Engineer: The binder covers a helix and several neighbouring loops on the surface of bacterial 4-oxalmesaconate hydratase.

The target is: MSEQKCIMVVGAHAADAEIMAGAAVLKHVEAGWRAVLVHLTLGEKGHPRMPPEEYAKVKREEAHAAARALGAECVILPYLDGELPVSEEVQWAIADLIRQYRPTVLITHWKGSIHRDHRNTNLNVMESLFFARLGTFKRAHPAHGPTKVYYAENWEDPIEFKPEIYLDVTDVFDRYLEAIRCYALFRGEVVSFPYEQWYRGASELRGAEAGVPRAVALMLPEGLRRRSVNLLDELSW

The starting design, an 83-residue minibinder, is: SSRYAKIPLRYYQERLRELAVRLVRRMIENGVSLEAIRKFVEQYLELDRQISEAIENGDSEKGFDLIYEAIKLITKVLPVVRR

In silico complex, binder last:
């Protein structure tokens, strides 16, 4: 009997993981995988009218509700919106979760972002994957790896984002929307960005590129595109 | 911030431009009427102009609404491109 596979999504702010990868989560949970959402911050400074301490309580409740709707576990780390450092402390906090949950696949932000916390999330996660594999560092859980990493598409993470993998999400898209509507942010009650309209459109755009009704795009780590040839005419294109 | 929204808006505008060109090529290859192609191109170029204007004016909300409209315009003809 093989070990149950796990998909982990690491997002900078509560809602990011669900928005960018919730459809991928649904597909893998339907395939019998365990799913874990990791929120590094609650995004608690993102409300124009509500103080951060109060909005944090709302976001925590919304995060747990969204995870239940996706069939995923929810982990919230104690870092603060806008103040996420790139540090060994953050990297070990994430690495310990990777060791605990033993993900086969991990999805996180692309680093080409207009948002500093998204860039810092990518930087922390990439080091965390390395730390998770270092058996010489004794932690509460045994070392774990390799983990297959993908970068998700997020409207704030577009700089040099290259859609290299298309995941057909047509059959789960309505349930995905229902799950992320757990967030007032997504329902349009917090900011003017039209989250639902945009992610409907984005799934259609990527679907058009992929030849299916709705897709989400993922990017691969750069090293996977390397090829060895002896002469340049060996490649067909 | 509206300052940073220009970067995502430009990224998706460029992706739509690339897709629209590919769509027109496929429409020609599949024998779609010149009238239908011209109508699509005119509608798309007007949306693209408005997206550029929204970016220039810093009107991020309008910019994303227009991106969505352009996506819907393109997806209306997807069966022609796929076949």
């Amino acid at each position: 009997m093989s070990e149950q596979k796990c998909i982990m999504v690491v997002g900078a702010h509560a809602a990011d993981a669900e928005i960018m990868a919730g459809a991928a989560v649904l597909k893998h949970v339907e395939a019998g995988w365990r799913a874990v959402l990791v929120h590094l911050t609650l995004g608690e400074k993102g409300h124009p009218r509500m103080p951060p301490e109060e909005y944090a309580k709302v976001k925590r409740e919304e995060a747990h509700a969204a995870a239940r709707a996706l069939g995923a576990e929810c982990v919230i780390l104690p870092y603060l919106d806008g103040e996420l450092p790139v540090s060994e402390e953050v990297q070990w906090a994430i690495a310990d979760l990777i060791r605990q949950y033993r993900p086969t696949v991990l999805i996180t932000h692309w680093k080409g972002s207009i948002h500093r916390d998204h860039r810092n999330t990518n930087l922390n996660v990439m080091e965390s994957l390395f730390f998770a594999r270092l058996g010489t560092f004794k932690r509460a859980h045994p070392a774990h790896g390799p983990t297959k990493v993908y970068y998700a598409e997020n409207w704030e993470d577009p700089i040099e984002f290259k859609p290299e993998i298309y995941l057909d999400v047509t059959d789960v898209f309505d349930r995905y929307l229902e799950a992320i509507r757990c967030y007032a942010l997504f329902r349009g009650e917090v900011v003017s960005f039209p989250y639902e309209q945009w992610y409907r459109g984005a799934s259609e755009l990527r679907g058009a590129e992929a030849g299916v009704p709705r897709a989400v795009a993922l990017m691969l780590p750069e090293g996977l595109r390397r090829r060895s040839v002896n002469l340049l005419d060996e490649l067909s294109w | 911030s509206s300052r940073y929204a220009k970067i995502p808006l430009r990224y998706y505008q460029e992706r739509l431009r690339e897709l629209a060109v590919r769509l027109v090529r496929r429409m020609i290859e599949n024998g779609v009427s010149l009238e239908a192609i011209r109508k699509f191109v005119e509608q798309y170029l007007e949306l693209d102009r408005q997206i550029s204007e929204a970016i220039e004016n810093g009107d991020s909300e309008k910019g994303f609404d227009l991106i969505y409209e352009a996506i819907k315009l393109i997806t209306k003809v997807l069966p022609v491109v796929r076949r």

Analyst: Its first and third helices form the interface. All structures and effects here come from a prediction model, and real binding may differ.

Engineer: Take Y11L with F64L. Binder Tyr11 hydrogen-bonds to the target's Arg206 and Phe161 backbone, while Phe64 lies against target Trp155, Phe193, Pro194 and Trp198.

Analyst: Predicted affinity decreases sharply, and the model cannot place the binder reliably. Leucine lacks tyrosine's hydroxyl and offers less surface than phenylalanine, so either edit could be responsible.

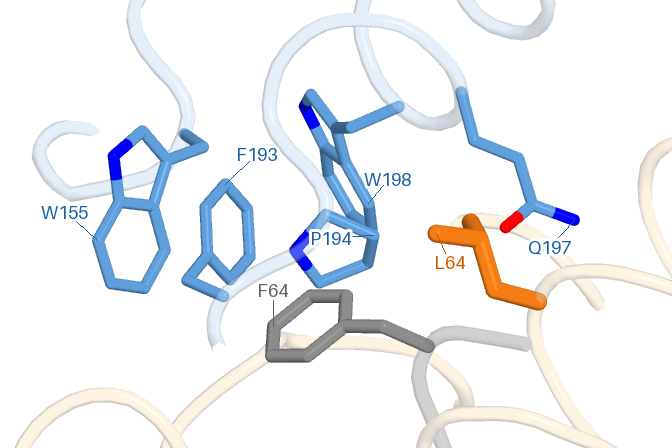
F64L beside target Trp155, Phe193 and Trp198, with the old side chain gray, the new one orange and target residues blue. Dashes in these pictures mark polar contacts in a single prediction; the text follows the consensus of the predictions, so the two can differ.

Engineer: What about P8W and R82V? Pro8 nestles against target Ile114, Trp155 and Pro158; Arg82 hydrogen-bonds to the target backbone at Gly207 and Val212.

Analyst: Predicted binding is far weaker, with no dependable pose. Tryptophan may crowd proline's niche, and valine's side chain cannot hydrogen-bond.

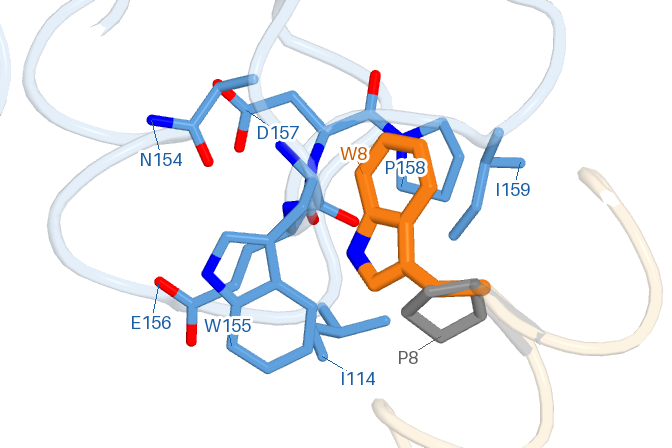
P8W beside target Ile114, Trp155 and Pro158.

Engineer: And P8K, Y12E and F64V? Pro8 and Phe64 flank target Trp155. Tyr12 hydrogen-bonds to target Glu153 and touches Trp198 and Leu205.

Analyst: This mutant ranks much lower, its placement uncertain. Two aromatic rings disappear, and a glutamate near target Glu153 could be repelled.

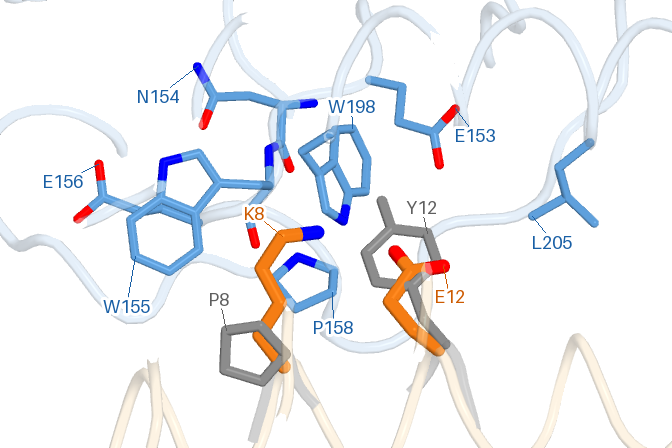
Y12E and P8K near target Glu153, Trp155 and Pro158.

Engineer: Consider L19V and E61R. Leu19 grazes target Leu205 and Ala208; Glu61 rests on target Ser192.

Analyst: Predicted affinity is essentially unchanged, so neither is kept. Val19 meets target Leu205 and Glu209, while Arg61 hydrogen-bonds to the target's Ser192 backbone. Both positions seem tolerant.

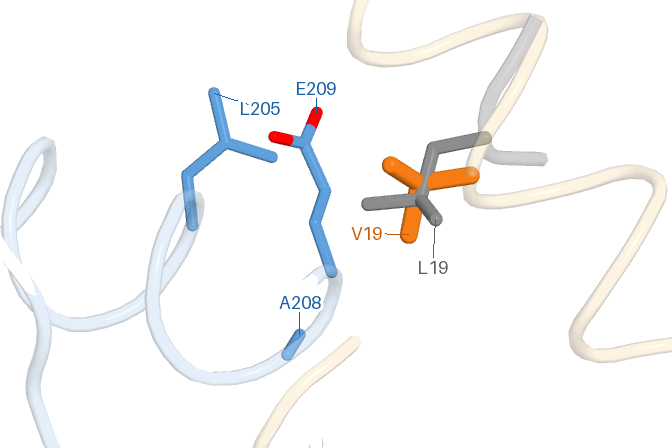
L19V beside target Leu205, Ala208 and Glu209.

Engineer: How about Y68F, I71M and K72F? Tyr68 covers target Gln197 and Gly201, Ile71 touches target Gly201 and Leu205, and Lys72 forms a salt bridge with target Glu204.

Analyst: Predicted affinity is lower, and the pose is doubtful. Phenylalanine cannot supply that salt bridge, though the other edits may also matter.

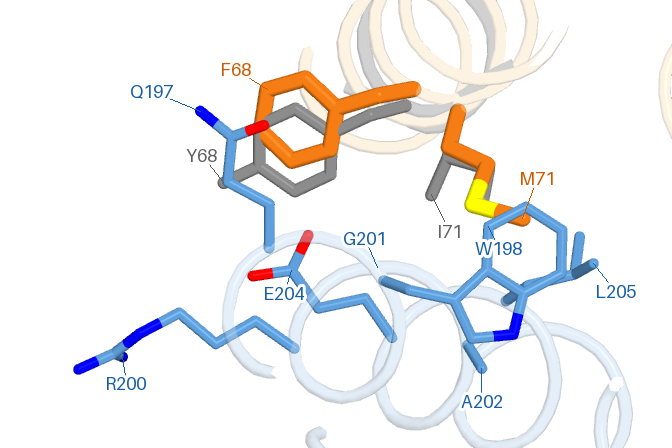
I71M and Y68F near target Gln197, Gly201 and Leu205.

Engineer: Y11K with Y12I replaces the tyrosines bonded to target Arg206 and Glu153. What happens?

Analyst: Predicted binding becomes much weaker, without a trustworthy pose. Both rings and their hydroxyls go, and lysine may bring positive charge too near target Arg206.

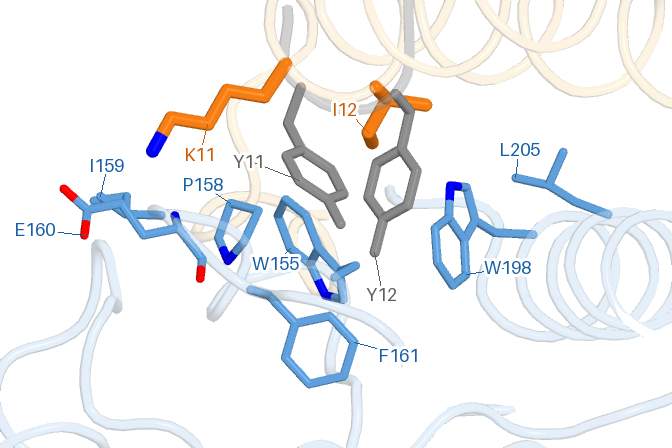
Y12I and Y11K near target Pro158, Phe161 and Trp198.

Engineer: What of Y11D, L19Q and R82Q? Tyr11 rests on target Pro158, Leu19 brushes target Leu205, and Arg82 reaches target Gly211.

Analyst: The mutant ranks far lower, and its position is unresolved. Aspartate's charge might suit target Arg206, but it is probably too short to stand in for tyrosine.

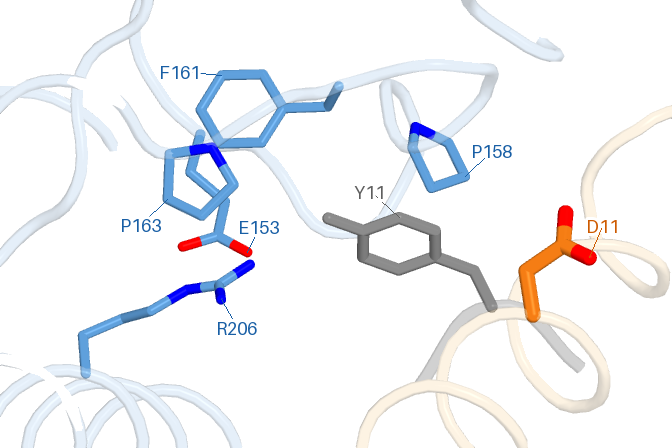
Y11D near target Pro158, Phe161 and Arg206.

Engineer: Next are P8E, Y12E and L16V. Pro8 touches target Trp155, Tyr12 bonds to target Glu153, and Leu16 skims target Leu205.

Analyst: Predicted affinity decreases steeply, with no reliable complex. Extra negative charge probably suits neither these hydrophobic contacts nor the acidic target loop.

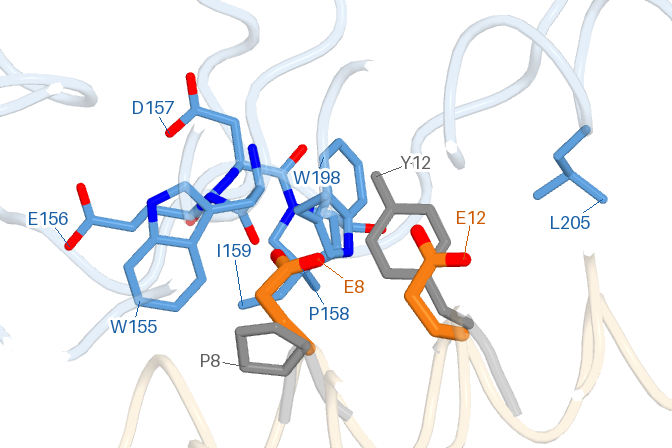
Y12E and P8E near target Trp155, Glu156 and Asp157.

Engineer: And Y11W with L16F? Tyr11 links the target's Phe161 backbone and Arg206, whereas Leu16 only just reaches target Leu205.

Analyst: Predicted binding is far weaker, and the binder's placement is unclear. Tryptophan is aromatic but lacks the hydroxyl, and either larger side chain might crowd the interface.

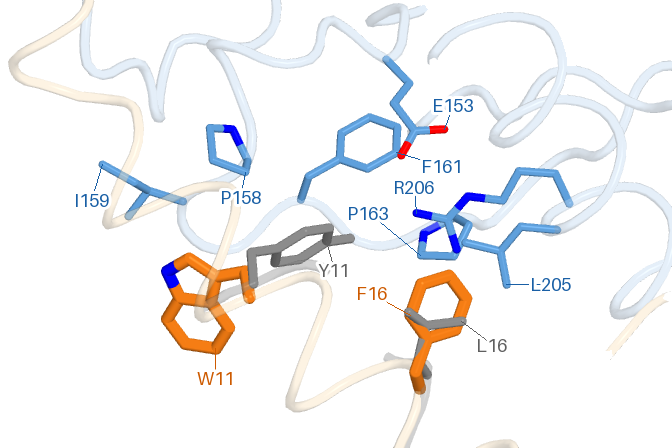
Y11W and L16F near target Phe161, Leu205 and Arg206.

Engineer: Suppose L16F comes with I71Y and R82W. Leu16 and Ile71 border target Leu205, and Arg82 bonds to the target's backbone.

Analyst: That ranks much lower, with no convincing pose. Ile71 faces target Gly201, where the helices approach closely, so tyrosine may not fit, though the other rings could share the blame.

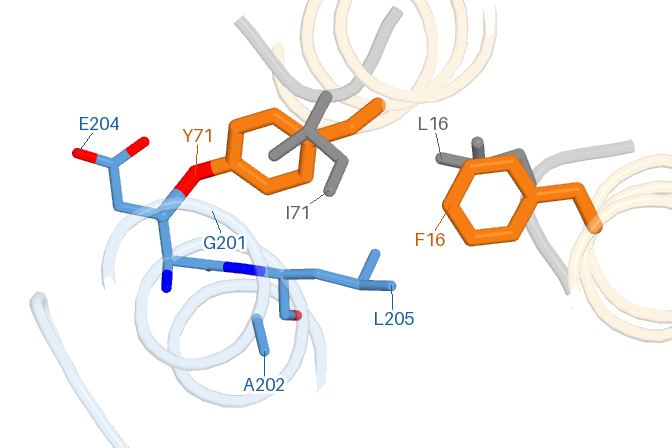
I71Y and L16F near target Gly201 and Leu205.

Engineer: What about Y4V and K72S? Tyr4 leans on target Ile114, and Lys72 pairs with target Glu204.

Analyst: Predicted affinity is far lower, and the pose is uncertain. Shortening both side chains plausibly sacrifices packing and the salt bridge.

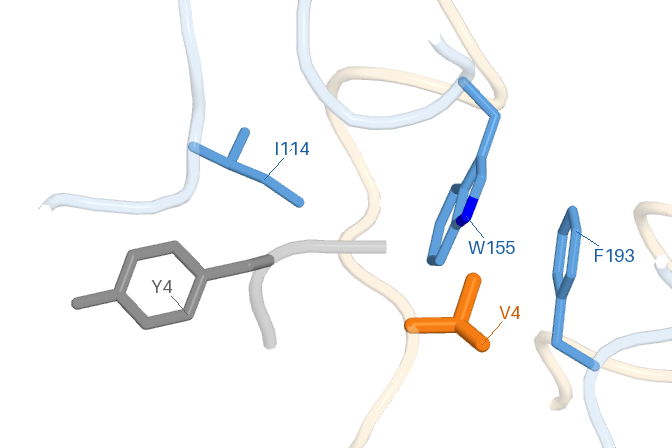
Y4V near target Ile114 and Trp155.

Engineer: Take R15Q with L78H. Arg15 has no consistent target contact, and Leu78 sits on target Ala208.

Analyst: Predicted affinity increases, and this becomes the working design. Gln15 hydrogen-bonds to target Arg206, which arginine may have repelled. His78 still covers target Ala208 and adds a hydrogen bond to its backbone. Either edit could account for the gain.

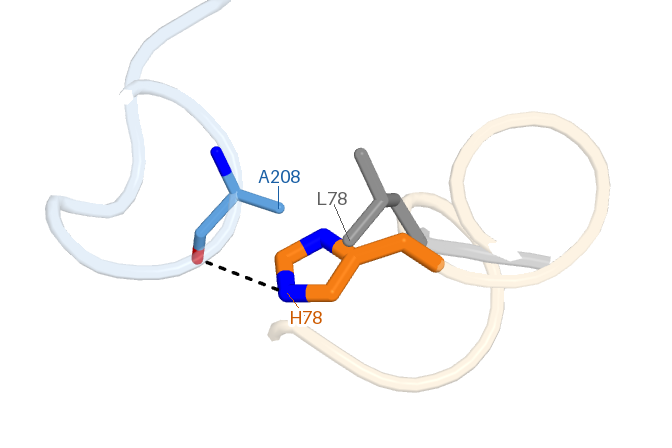
L78H beside target Ala208.

Engineer: On that background, what do Y4Q, P8V and Y68L do? Tyr4 now only brushes target Ile114, Pro8 touches target Ile114, Trp155 and Pro158, and Tyr68 covers target Gln197 and Gly201.

Analyst: Predicted binding is stronger, so all three join the working design. Gln4 hydrogen-bonds to the target's Ile114 backbone, Val8 retains target Ile114 and Trp155, and Leu68 meets target Gln197 and Trp198. The added bond and compact hydrophobic packing may both help.

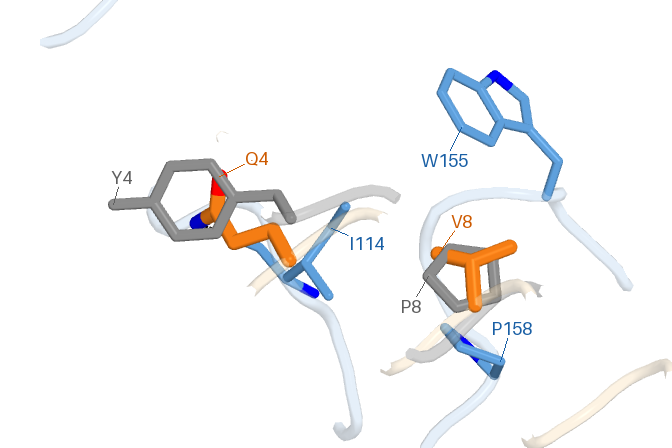
P8V and Y4Q beside target Ile114, Trp155 and Pro158.

Engineer: And Y12Q, E61R and L68I? Tyr12 bonds to target Glu153, Glu61 now bonds to target Ser192, and Leu68 contacts target Gln197 and Trp198.

Analyst: The mutant ranks lower than the working design. Gln12 hydrogen-bonds to the target's Trp198 and Trp155 backbone but loses Glu153, and binder Tyr11 loses target Phe161. Arg61 and Ile68 both reach target Pro194. Since E61R appeared harmless earlier, I suspect Y12Q, although L68I may contribute.

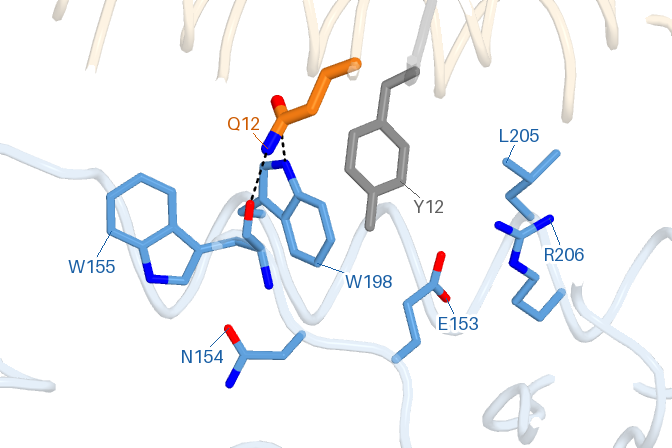
Y12Q beside target Glu153, Trp155 and Trp198.

Engineer: How about L19V, R22M and I67V? Leu19 contacts target Glu209, Arg22 grazes target Ala208 and Glu209, and Ile67 touches target Trp198.

Analyst: Predicted affinity holds about level, and the working design stays. Val19 adds target Leu205, Met22 rests on target Glu209, and Val67 keeps target Trp198. Similar packing probably explains the similar result.

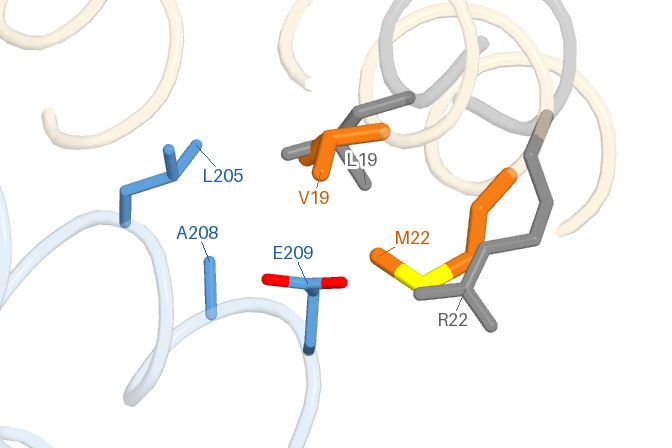
L19V and R22M beside target Leu205, Ala208 and Glu209.

Engineer: Consider Y11F with I67F. Tyr11 bonds to the target's Arg206 and Phe161 backbone, and Ile67 lies against target Trp198.

Analyst: Predicted binding is weaker. Phe11 still rests on target Pro158 and Phe161 but loses both hydrogen bonds, suggesting that the hydroxyl matters. However, Phe67 also reaches target Leu205 while binder Leu68 loses target Trp198, so crowding is possible too.

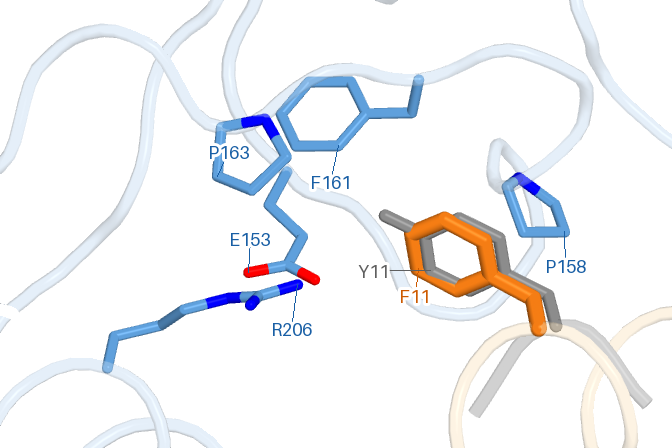
Y11F beside target Pro158, Phe161 and Arg206.

Engineer: What of L19V with L73V? Leu19 touches target Glu209, and Leu73 has no regular target contact.

Analyst: It ranks about the same, and neither edit is carried forward. Val19 again adds target Leu205, apparently without benefit, while Val73 stays clear of the interface.

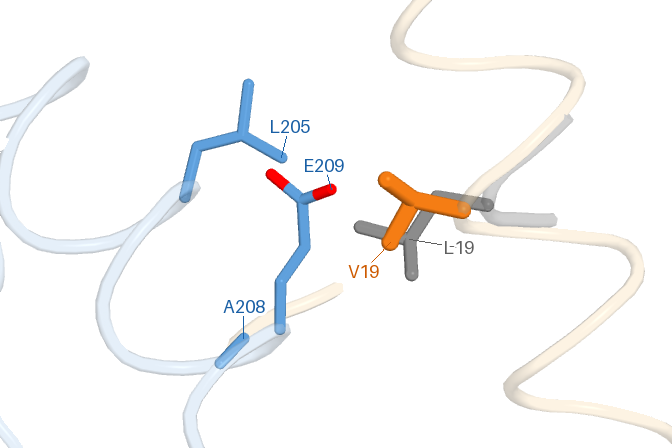
L19V beside target Leu205, Ala208 and Glu209.

Engineer: And Q4Y, I71K and R82W? Gln4 bonds to the target's Ile114 backbone, Ile71 covers target Gly201 and Leu205, and Arg82 touches target Gly211.

Analyst: Predicted affinity decreases greatly, leaving no credible pose. Tyrosine was tolerated at position 4 before, so burying lysine or adding tryptophan seems the likelier cause.

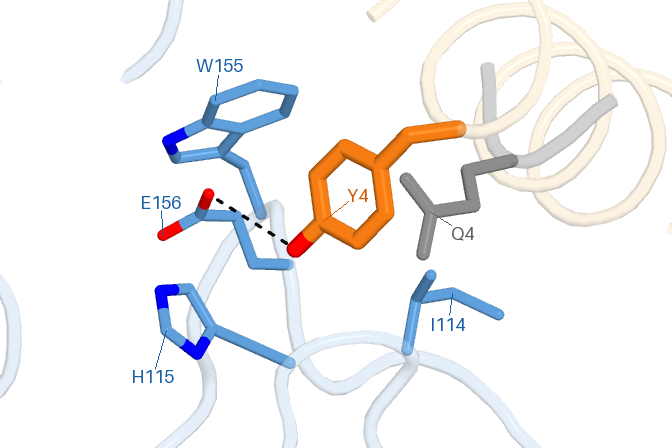
Q4Y near target Ile114, His115 and Trp155.

Engineer: Which design is best overall?

Analyst: The working design with Y4Q, P8V, R15Q, Y68L and L78H. It ranks far higher than the start, with a confidently modelled interface.

Its sequence is: SSRQAKIVLRYYQEQLRELAVRLVRRMIENGVSLEAIRKFVEQYLELDRQISEAIENGDSEKGFDLILEAIKLITKVHPVVRR

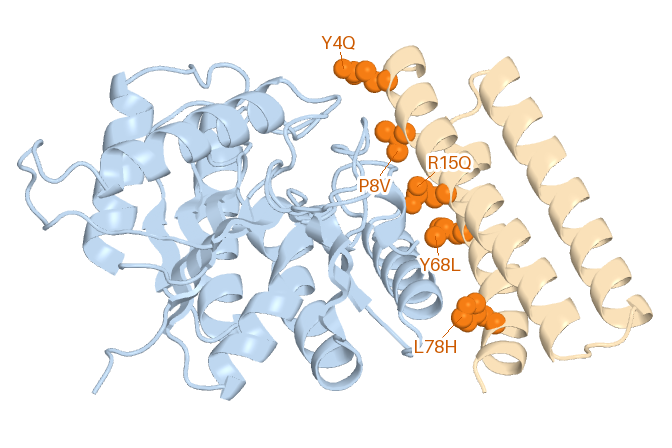
The final complex, with the target pale blue, the binder pale orange and side chains differing from the start as orange spheres.

Engineer: So what does this target want from a binder?

Analyst: The predictions favor tyrosines at binder positions 11 and 12, combining ring packing with hydrogen bonds to target Phe161, Arg206 and Glu153. They favor binder Phe64 against the target's aromatic patch of Trp155, Phe193 and Trp198, along with compact hydrophobic side chains at 8, 67, 68 and 71. Around that core, binder Gln4, Gln15 and His78 supply hydrogen bonds to target Ile114, Arg206 and Ala208, while positions 19 and 61 appear forgiving.

Because edits always came in groups, individual credit remains uncertain. Still, the predictions argue against replacing either tyrosine, shrinking Phe64, or putting charges or large rings at binder positions 8 and 71.